The target is a polymerase nucleotidyl transferase domain-containing protein from Campylobacterota.

Target sequence: MTKEFIINYLSEHKDEFSQKFGITKLGLFGSYVRDEAKNSSDVDILIELENNLTNIHEKKLEFKKTLEDFFHLNVDIAREKYLKPLSKQEILKEVEFV

Starting antibody Fv, with each chain numbered sequentially: VH: QVQLVQSGAEVKKPGSSVKVSCKASGGTFSNPYDSWVRQAPGQGLEWMGGILITLGMTNYAQKFQGRVTITADESTSTAYMELSSLRSEDTAVYYCARRLRYDSPRSNRPSLFLGIWGQGTTVTVSS VL: QSALTQPASVSASPGQSITISCTGTSSDVGDLDDVSWYQQHPGKAPKLLIFDVSERASGVSHRFSGSKSGNTASLTISGLQAEDEADYYCASVAPPSRWVFGTGTKVTVL

Predicted structure:
Amino acid sequence: MTKEFIINYLSEHKDEFSQKFGITKLGLFGSYVRDEAKNSSDVDILIELENNLTNIHEKKLEFKKTLEDFFHLNVDIAREKYLKPLSKQEILKEVEFV
Amino acid sequence: QVQLVQSGAEVKKPGSSVKVSCKASGGTFSNPYDSWVRQAPGQGLEWMGGILITLGMTNYAQKFQGRVTITADESTSTAYMELSSLRSEDTAVYYCARRLRYDSPRSNRPSLFLGIWGQGTTVTVSS
Amino acid sequence: QSALTQPASVSASPGQSITISCTGTSSDVGDLDDVSWYQQHPGKAPKLLIFDVSERASGVSHRFSGSKSGNTASLTISGLQAEDEADYYCASVAPPSRWVFGTGTKVTVL
Repeated sequence: MTKEFIINYLSEHKDEFSQKFGITKLGLFGSYVRDEAKNSSDVDILIELENNLTNIHEKKLEFKKTLEDFFHLNVDIAREKYLKPLSKQEILKEVEFV
Repeated sequence: QVQLVQSGAEVKKPGSSVKVSCKASGGTFSNPYDSWVRQAPGQGLEWMGGILITLGMTNYAQKFQGRVTITADESTSTAYMELSSLRSEDTAVYYCARRLRYDSPRSNRPSLFLGIWGQGTTVTVSS
Repeated sequence: QSALTQPASVSASPGQSITISCTGTSSDVGDLDDVSWYQQHPGKAPKLLIFDVSERASGVSHRFSGSKSGNTASLTISGLQAEDEADYYCASVAPPSRWVFGTGTKVTVL
């Protein structure tokens, strides 16, 4: 599993994710984007959602499960809106949006 | 419970294509994923590819990349596997199988397994 | 070549116990923490026996049990019966979502 594989797959299916889950921005960060990932490394995904989206918790959970089932790795979904200021700074320096 | 019913046996000439259907009935899944597995006479099970039906997301085994196309029609709960440029070595029983998910207490990633199998479709390739 | 190796055949008499090994040969399958096991009688589709290493599928006899140690998963059939004569496959999922089947084991009841 490589950074390039993840980025290409997210890019290929971004429109489906937007329609199904209300995702308006989608990016990879963490160990995979830094090329530091190990066999058990989580896949760290940053998202933004449509304004006034309903059932946000359920949609985030289904998106997380969809990616985990496909990659067969743990996937952590983060929303930029809820990041603490220092974490947000560090994540935005490295994130690769698709 | 969910059942997978496949299309009937086919006899094909070398160089042609075959398209096998797999229709699901009797249940609901939020993220149905169907795998295609074949078995040549006297041989083991060989994974060909799969599709996450609601999103059309596919993954193919490298051996079949370029010859296999897996599609789905969510409105009919049907997946399709098409194998082109058939050879005698493609003579096999072709199965569809529905992937299930278990949230293992031992791991932070899901345990995936093929819990539901179609009856199989025999494809014979001969001149 | 499969990344999961099984013995080609195993045989025992009725009432005995057998163990079928499934050994990973690639870091891509990891330590087999997601292994599932399938039984296949001649002319029939495979049937799920065990998932998540040791969880028994609904309706499967308690004579079937699964375990693992390191890169090796094991299926144990206790109290062997004539209907247990079949082919047995292990499977694991390699990222991303690539299914790897074991080489298969023919069980013969003597």

All structures and binding changes here are computational predictions, not observations.

## Candidate 1: heavy R101K/N108S

In CDR-H3, heavy Arg101 lies against target Lys65 and forms salt bridges with Glu68 and Asp69, while heavy Asn108 touches target Asn74. Our calculations indicate that R101K/N108S disfavors complex formation relative to the starting design, which remains the parent. No reliable pose emerges. Lysine may bridge the acids less well than arginine, but neither substitution is isolated.

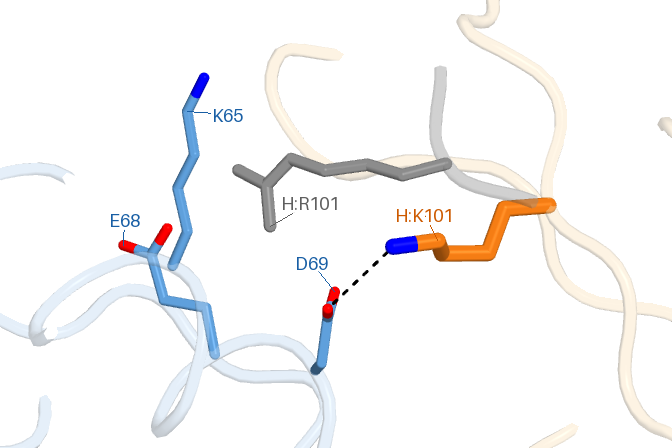
Heavy R101K near Lys65, Glu68 and Asp69, with the old side chain gray, the new one orange and target residues blue. The close-ups each come from a single predicted structure, whose polar contacts are dashed; a bond that most other predictions lack is treated as absent in the text.

## Candidate 2: heavy N108K

Heavy Asn108 rests against Asn74 in a target loop. For N108K, the model expects binding to rise, and this candidate becomes the parent. Lysine keeps that contact and adds a salt bridge to target Asp42. Its length and charge probably explain the gain, which comes despite a lost hydrogen bond from heavy Arg109 to target His72.

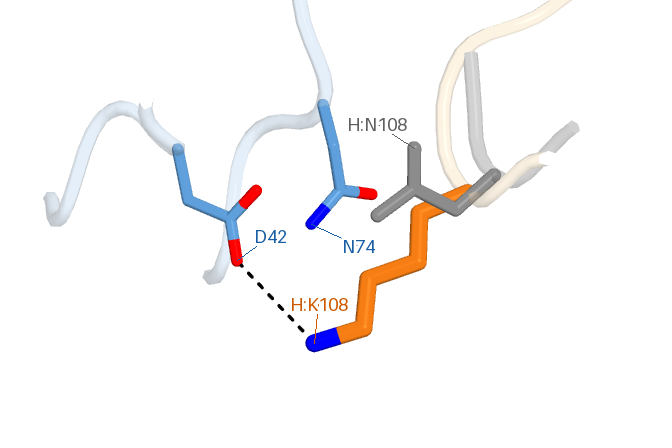
Heavy N108K with target Asp42 and Asn74.

## Candidate 3: heavy M57K, light S27H

Heavy Met57 in CDR-H2 packs against target Tyr9, His13 and Phe17, and light Ser27 in CDR-L1 grazes target Asn39. By prediction, this variant should bind far less tightly than the parent, so it is dropped. The model cannot place it reliably. Burying a charge among aromatic rings is a plausible cost, though the histidine may contribute.

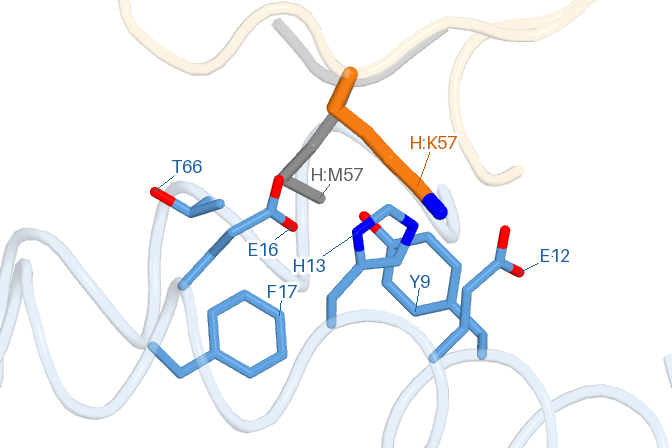
Heavy M57K, overlaid on the parent's pose, near target Tyr9, His13 and Phe17.

## Candidate 4: light D34F

Light Asp34 in CDR-L1 lies against target His72 and hydrogen-bonds to it. Our calculations indicate that D34F disfavors binding, and the parent stays. Phenylalanine only brushes His72, and heavy Arg109 also loses its hold there. The histidine seems to prefer a small polar partner at this position.

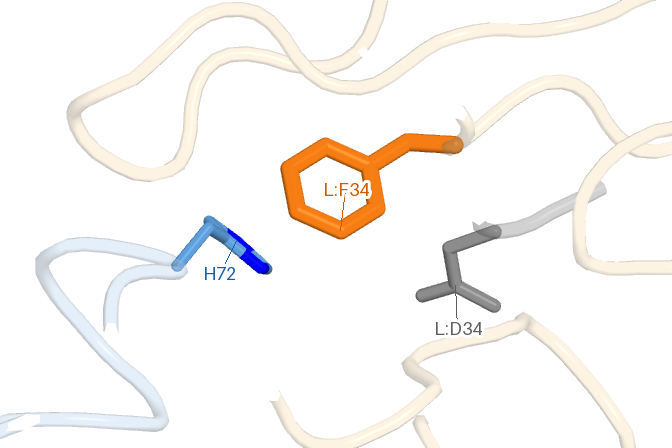
Light D34F beside target His72.

## Candidate 5: heavy L55F

Heavy Leu55 in CDR-H2 touches target Lys20. For L55F, the model expects binding to hold, so the parent is unchanged. The ring spreads across target Glu16, Phe17, Lys20, Phe21 and Thr66, and the backbone hydrogen-bonds to His13. Light Ser97, however, stops packing against target Phe70, which may offset the broader contact.

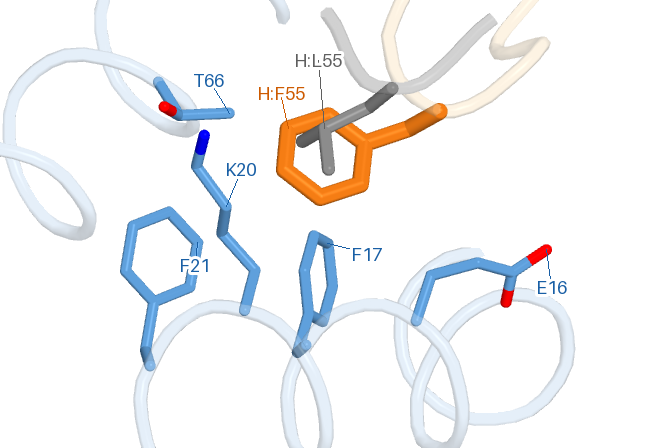
Heavy L55F among target Glu16, Phe17, Lys20, Phe21 and Thr66.

## Candidate 6: heavy L52D

Heavy Leu52 in CDR-H2 makes only glancing contact with target Thr66. The L52D variant is predicted to bind far less tightly than the parent and is discarded. It has no dependable pose. A carboxylate would probably be costly to bury near target Phe70 and could be repelled by Asp69.

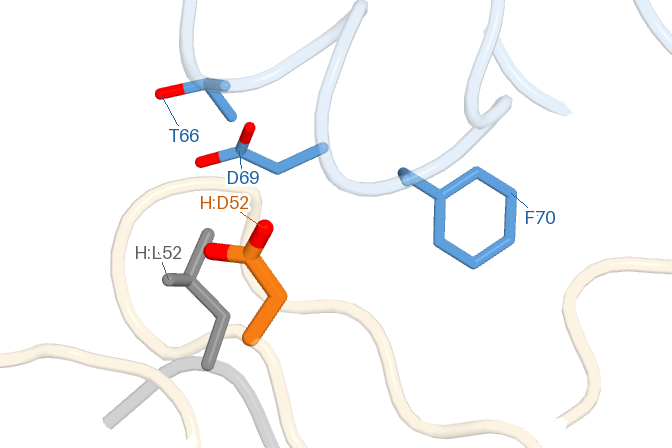
Heavy L52D, overlaid on the parent's pose, near target Thr66, Asp69 and Phe70.

## Candidate 7: light V93I

Light Val93 in CDR-L3 packs against target His72 and hydrogen-bonds to it through its backbone. Our calculations indicate that V93I favors complex formation, making this the new parent. Isoleucine keeps the packing, while light Pro96 trades target Met1 for Phe70. The extra carbon may improve the fit, but both this position and heavy Arg109 lose hydrogen bonds to His72, so the contacts do not clearly explain the gain.

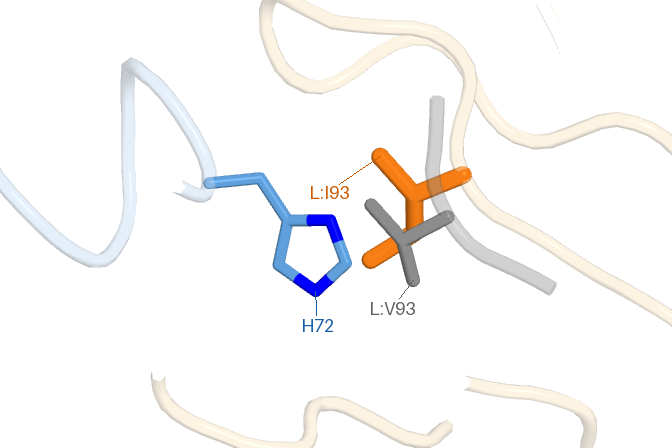
Light V93I beside target His72.

## Candidate 8: heavy L55F/R99Q

Heavy Leu55 now touches target Glu16 and Lys20, and heavy Arg99 in CDR-H3 forms a salt bridge with target Asp69. For L55F/R99Q, the model expects binding to rise sharply, and both substitutions are carried forward.

Phe55 again covers the patch around target Phe17 and Phe21, while Gln99 replaces the salt bridge with a hydrogen bond to the Asp69 backbone. Heavy Tyr33 and Met57 take over packing on target Phe70 from light Pro96 and Ser97. Since L55F alone was neutral in an earlier parent, the gain may depend on Gln99 or on the combination, but R99Q is never tested alone.

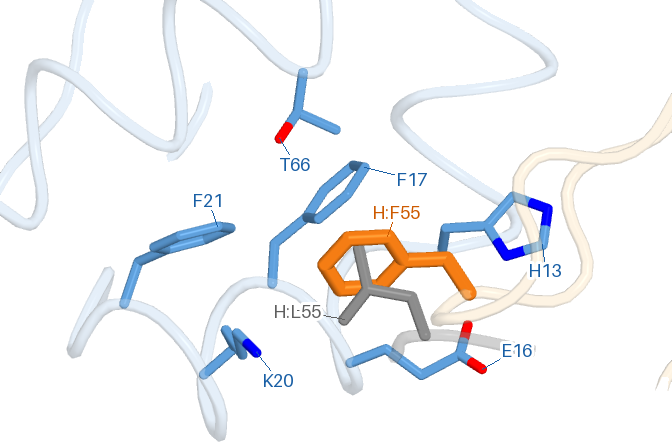
Heavy L55F with target His13, Glu16, Phe17, Lys20, Phe21 and Thr66.

## Candidate 9: heavy P110V

Heavy Pro110 in CDR-H3 rests on target Glu68, and its backbone hydrogen-bonds to His72. The P110V variant should, by prediction, bind less tightly than the parent, which is retained. The backbone bond moves to target Asn74, heavy Arg109 reaches Ser40, and heavy Lys108 loses its salt bridge to Asp42. Proline's rigid ring probably keeps this loop aligned.

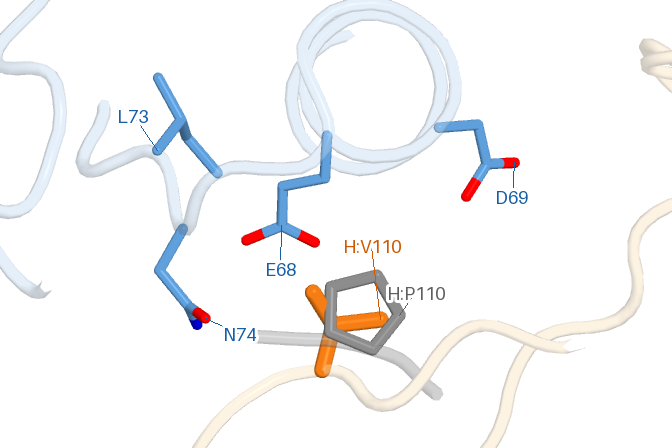
Heavy P110V near target Glu68, Asp69, Leu73 and Asn74.

## Candidate 10: heavy R101I/K108R

Heavy Arg101 pairs with target Glu68 and Asp69, despite the like charge of nearby Lys65, and heavy Lys108 pairs with target Asp42. Our calculations indicate that R101I/K108R strongly disfavors binding, so neither substitution is kept. No trustworthy pose is found. Isoleucine cannot form salt bridges, which makes it the likelier cause, although Arg108 is not tested separately.

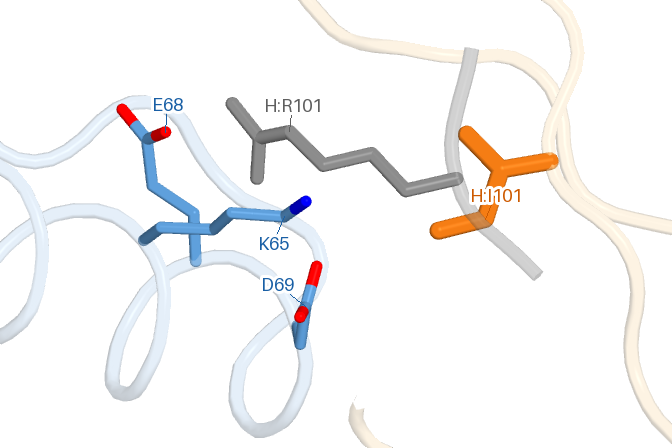
Heavy R101I near target Lys65, Glu68 and Asp69.

## Candidate 11: light S97W

Light Ser97 in CDR-L3 hydrogen-bonds to the backbone of target Phe70 and Phe71. For S97W, the model expects binding to fall steeply, and the parent stands. Tryptophan loses these bonds and scarcely reaches Phe70, while heavy Arg109 and Pro110 lose their hydrogen bonds to target His72. The site appears to need a small hydroxyl-bearing side chain.

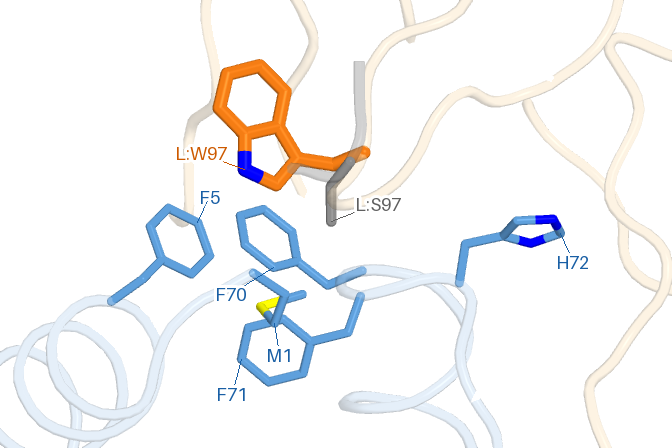
Light S97W near target Phe70, Phe71 and His72.

## Candidate 12: heavy L52I

Heavy Leu52 skims target Thr66 and Phe70. The L52I variant is predicted to bind about as well as the parent and is not adopted. Isoleucine sits more closely against Phe70. Read alongside L52D, this suggests that nonpolar character matters more here than exact branching.

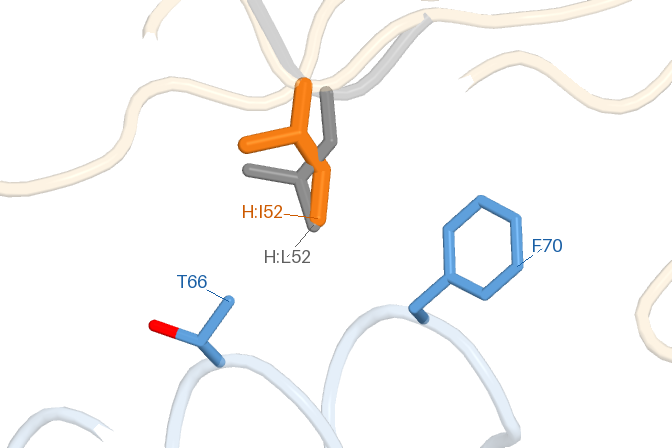
Heavy L52I with target Thr66 and Phe70.

## Candidate 13: heavy R109Y

Heavy Arg109 in CDR-H3 runs along target His72, Leu73 and Asn74, hydrogen-bonding to the His72 backbone. Our calculations indicate that R109Y strongly disfavors complex formation, leaving the parent in place. The pose becomes uncertain. A stiff, uncharged ring probably cannot follow this loop as arginine does.

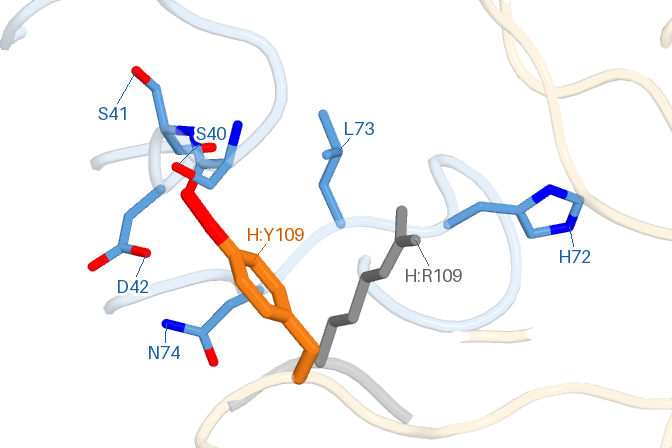
Heavy R109Y near target Asp42, His72, Leu73 and Asn74.

## Candidate 14: light P96Y

Light Pro96 in CDR-L3 contacts target Met1 and Phe5. For P96Y, the model expects binding to hold, and the parent is kept. Tyrosine preserves both contacts and adds target Thr2. The target's N-terminus seems to leave room for bulk without rewarding it.

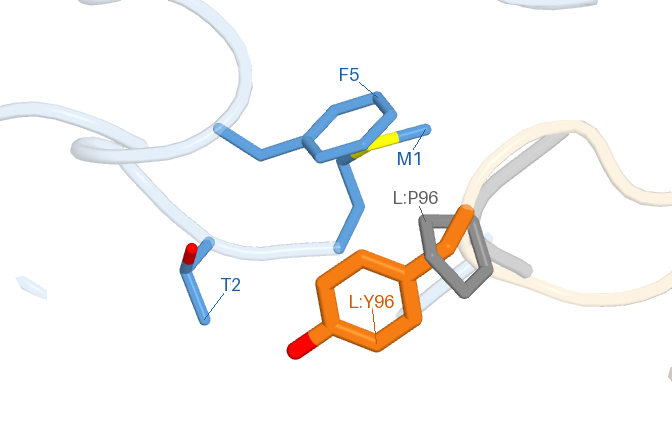
Light P96Y with target Met1, Thr2 and Phe5.

## Candidate 15: heavy P110S, light S97I

Heavy Pro110 contacts target Glu68 and His72, and light Ser97 bonds to the backbone of target Phe70 and Phe71. By prediction, this variant should bind far less tightly than the parent, so it is set aside. Ser110 hydrogen-bonds to target Lys65 instead, and Ile97 packs against Phe70 with a backbone bond to it, but loses Phe71. Heavy Asp103 gains a salt bridge to Lys65, while heavy Arg101 loses the one to Glu68. Either substitution could be responsible, as both positions also fared badly when changed singly.

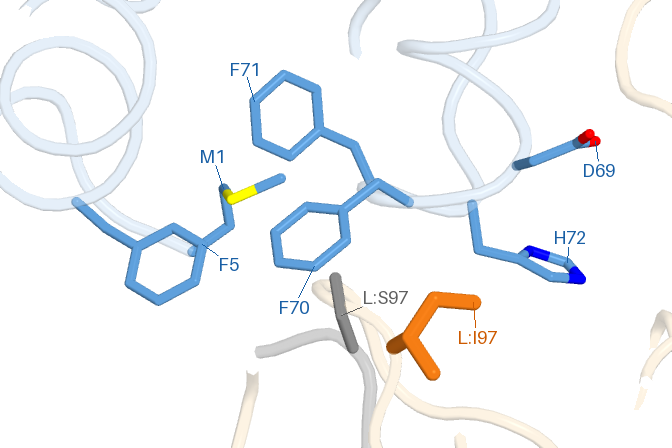
Light S97I near target Asp69, Phe70, Phe71 and His72.

## What this target wants

The best design is candidate 8, which carries heavy L55F/R99Q/N108K and light V93I. It has a confidently modelled interface and is predicted to bind far better than the start.

Final sequence: VH: QVQLVQSGAEVKKPGSSVKVSCKASGGTFSNPYDSWVRQAPGQGLEWMGGILITFGMTNYAQKFQGRVTITADESTSTAYMELSSLRSEDTAVYYCARQLRYDSPRSKRPSLFLGIWGQGTTVTVSS VL: QSALTQPASVSASPGQSITISCTGTSSDVGDLDDVSWYQQHPGKAPKLLIFDVSERASGVSHRFSGSKSGNTASLTISGLQAEDEADYYCASIAPPSRWVFGTGTKVTVL

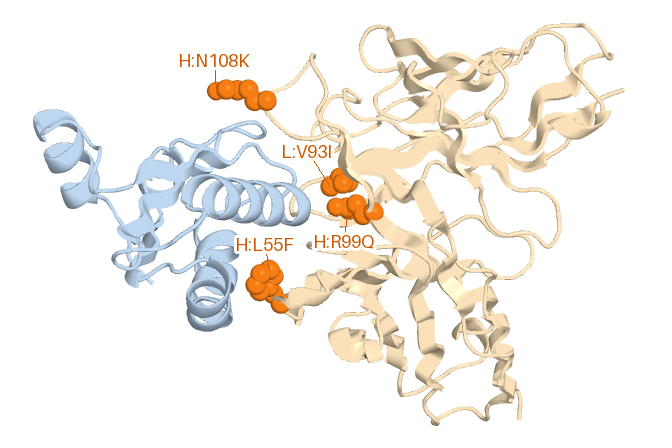
The final complex, with the target pale blue, the binder pale orange and the substituted side chains as orange spheres.

The predictions favor nonpolar CDR-H2 side chains against the target's helical, aromatic face: leucine or isoleucine at heavy 52, methionine at 57, and phenylalanine at 55 when accompanied by glutamine at 99. In CDR-H3, they favor heavy Arg101 facing target Glu68 and Asp69, Lys108 reaching target Asp42, and Arg109 and Pro110 holding the loop around target His72. From the light chain, they favor Asp34 and Ile93 against that histidine and Ser97 against the neighboring backbone, while position 96 accepts proline or tyrosine.

They argue against a charge at heavy 52 and probably 57, aromatic rings at heavy 109 or light 34 and 97, and replacing heavy Pro110 or, less certainly, Arg101.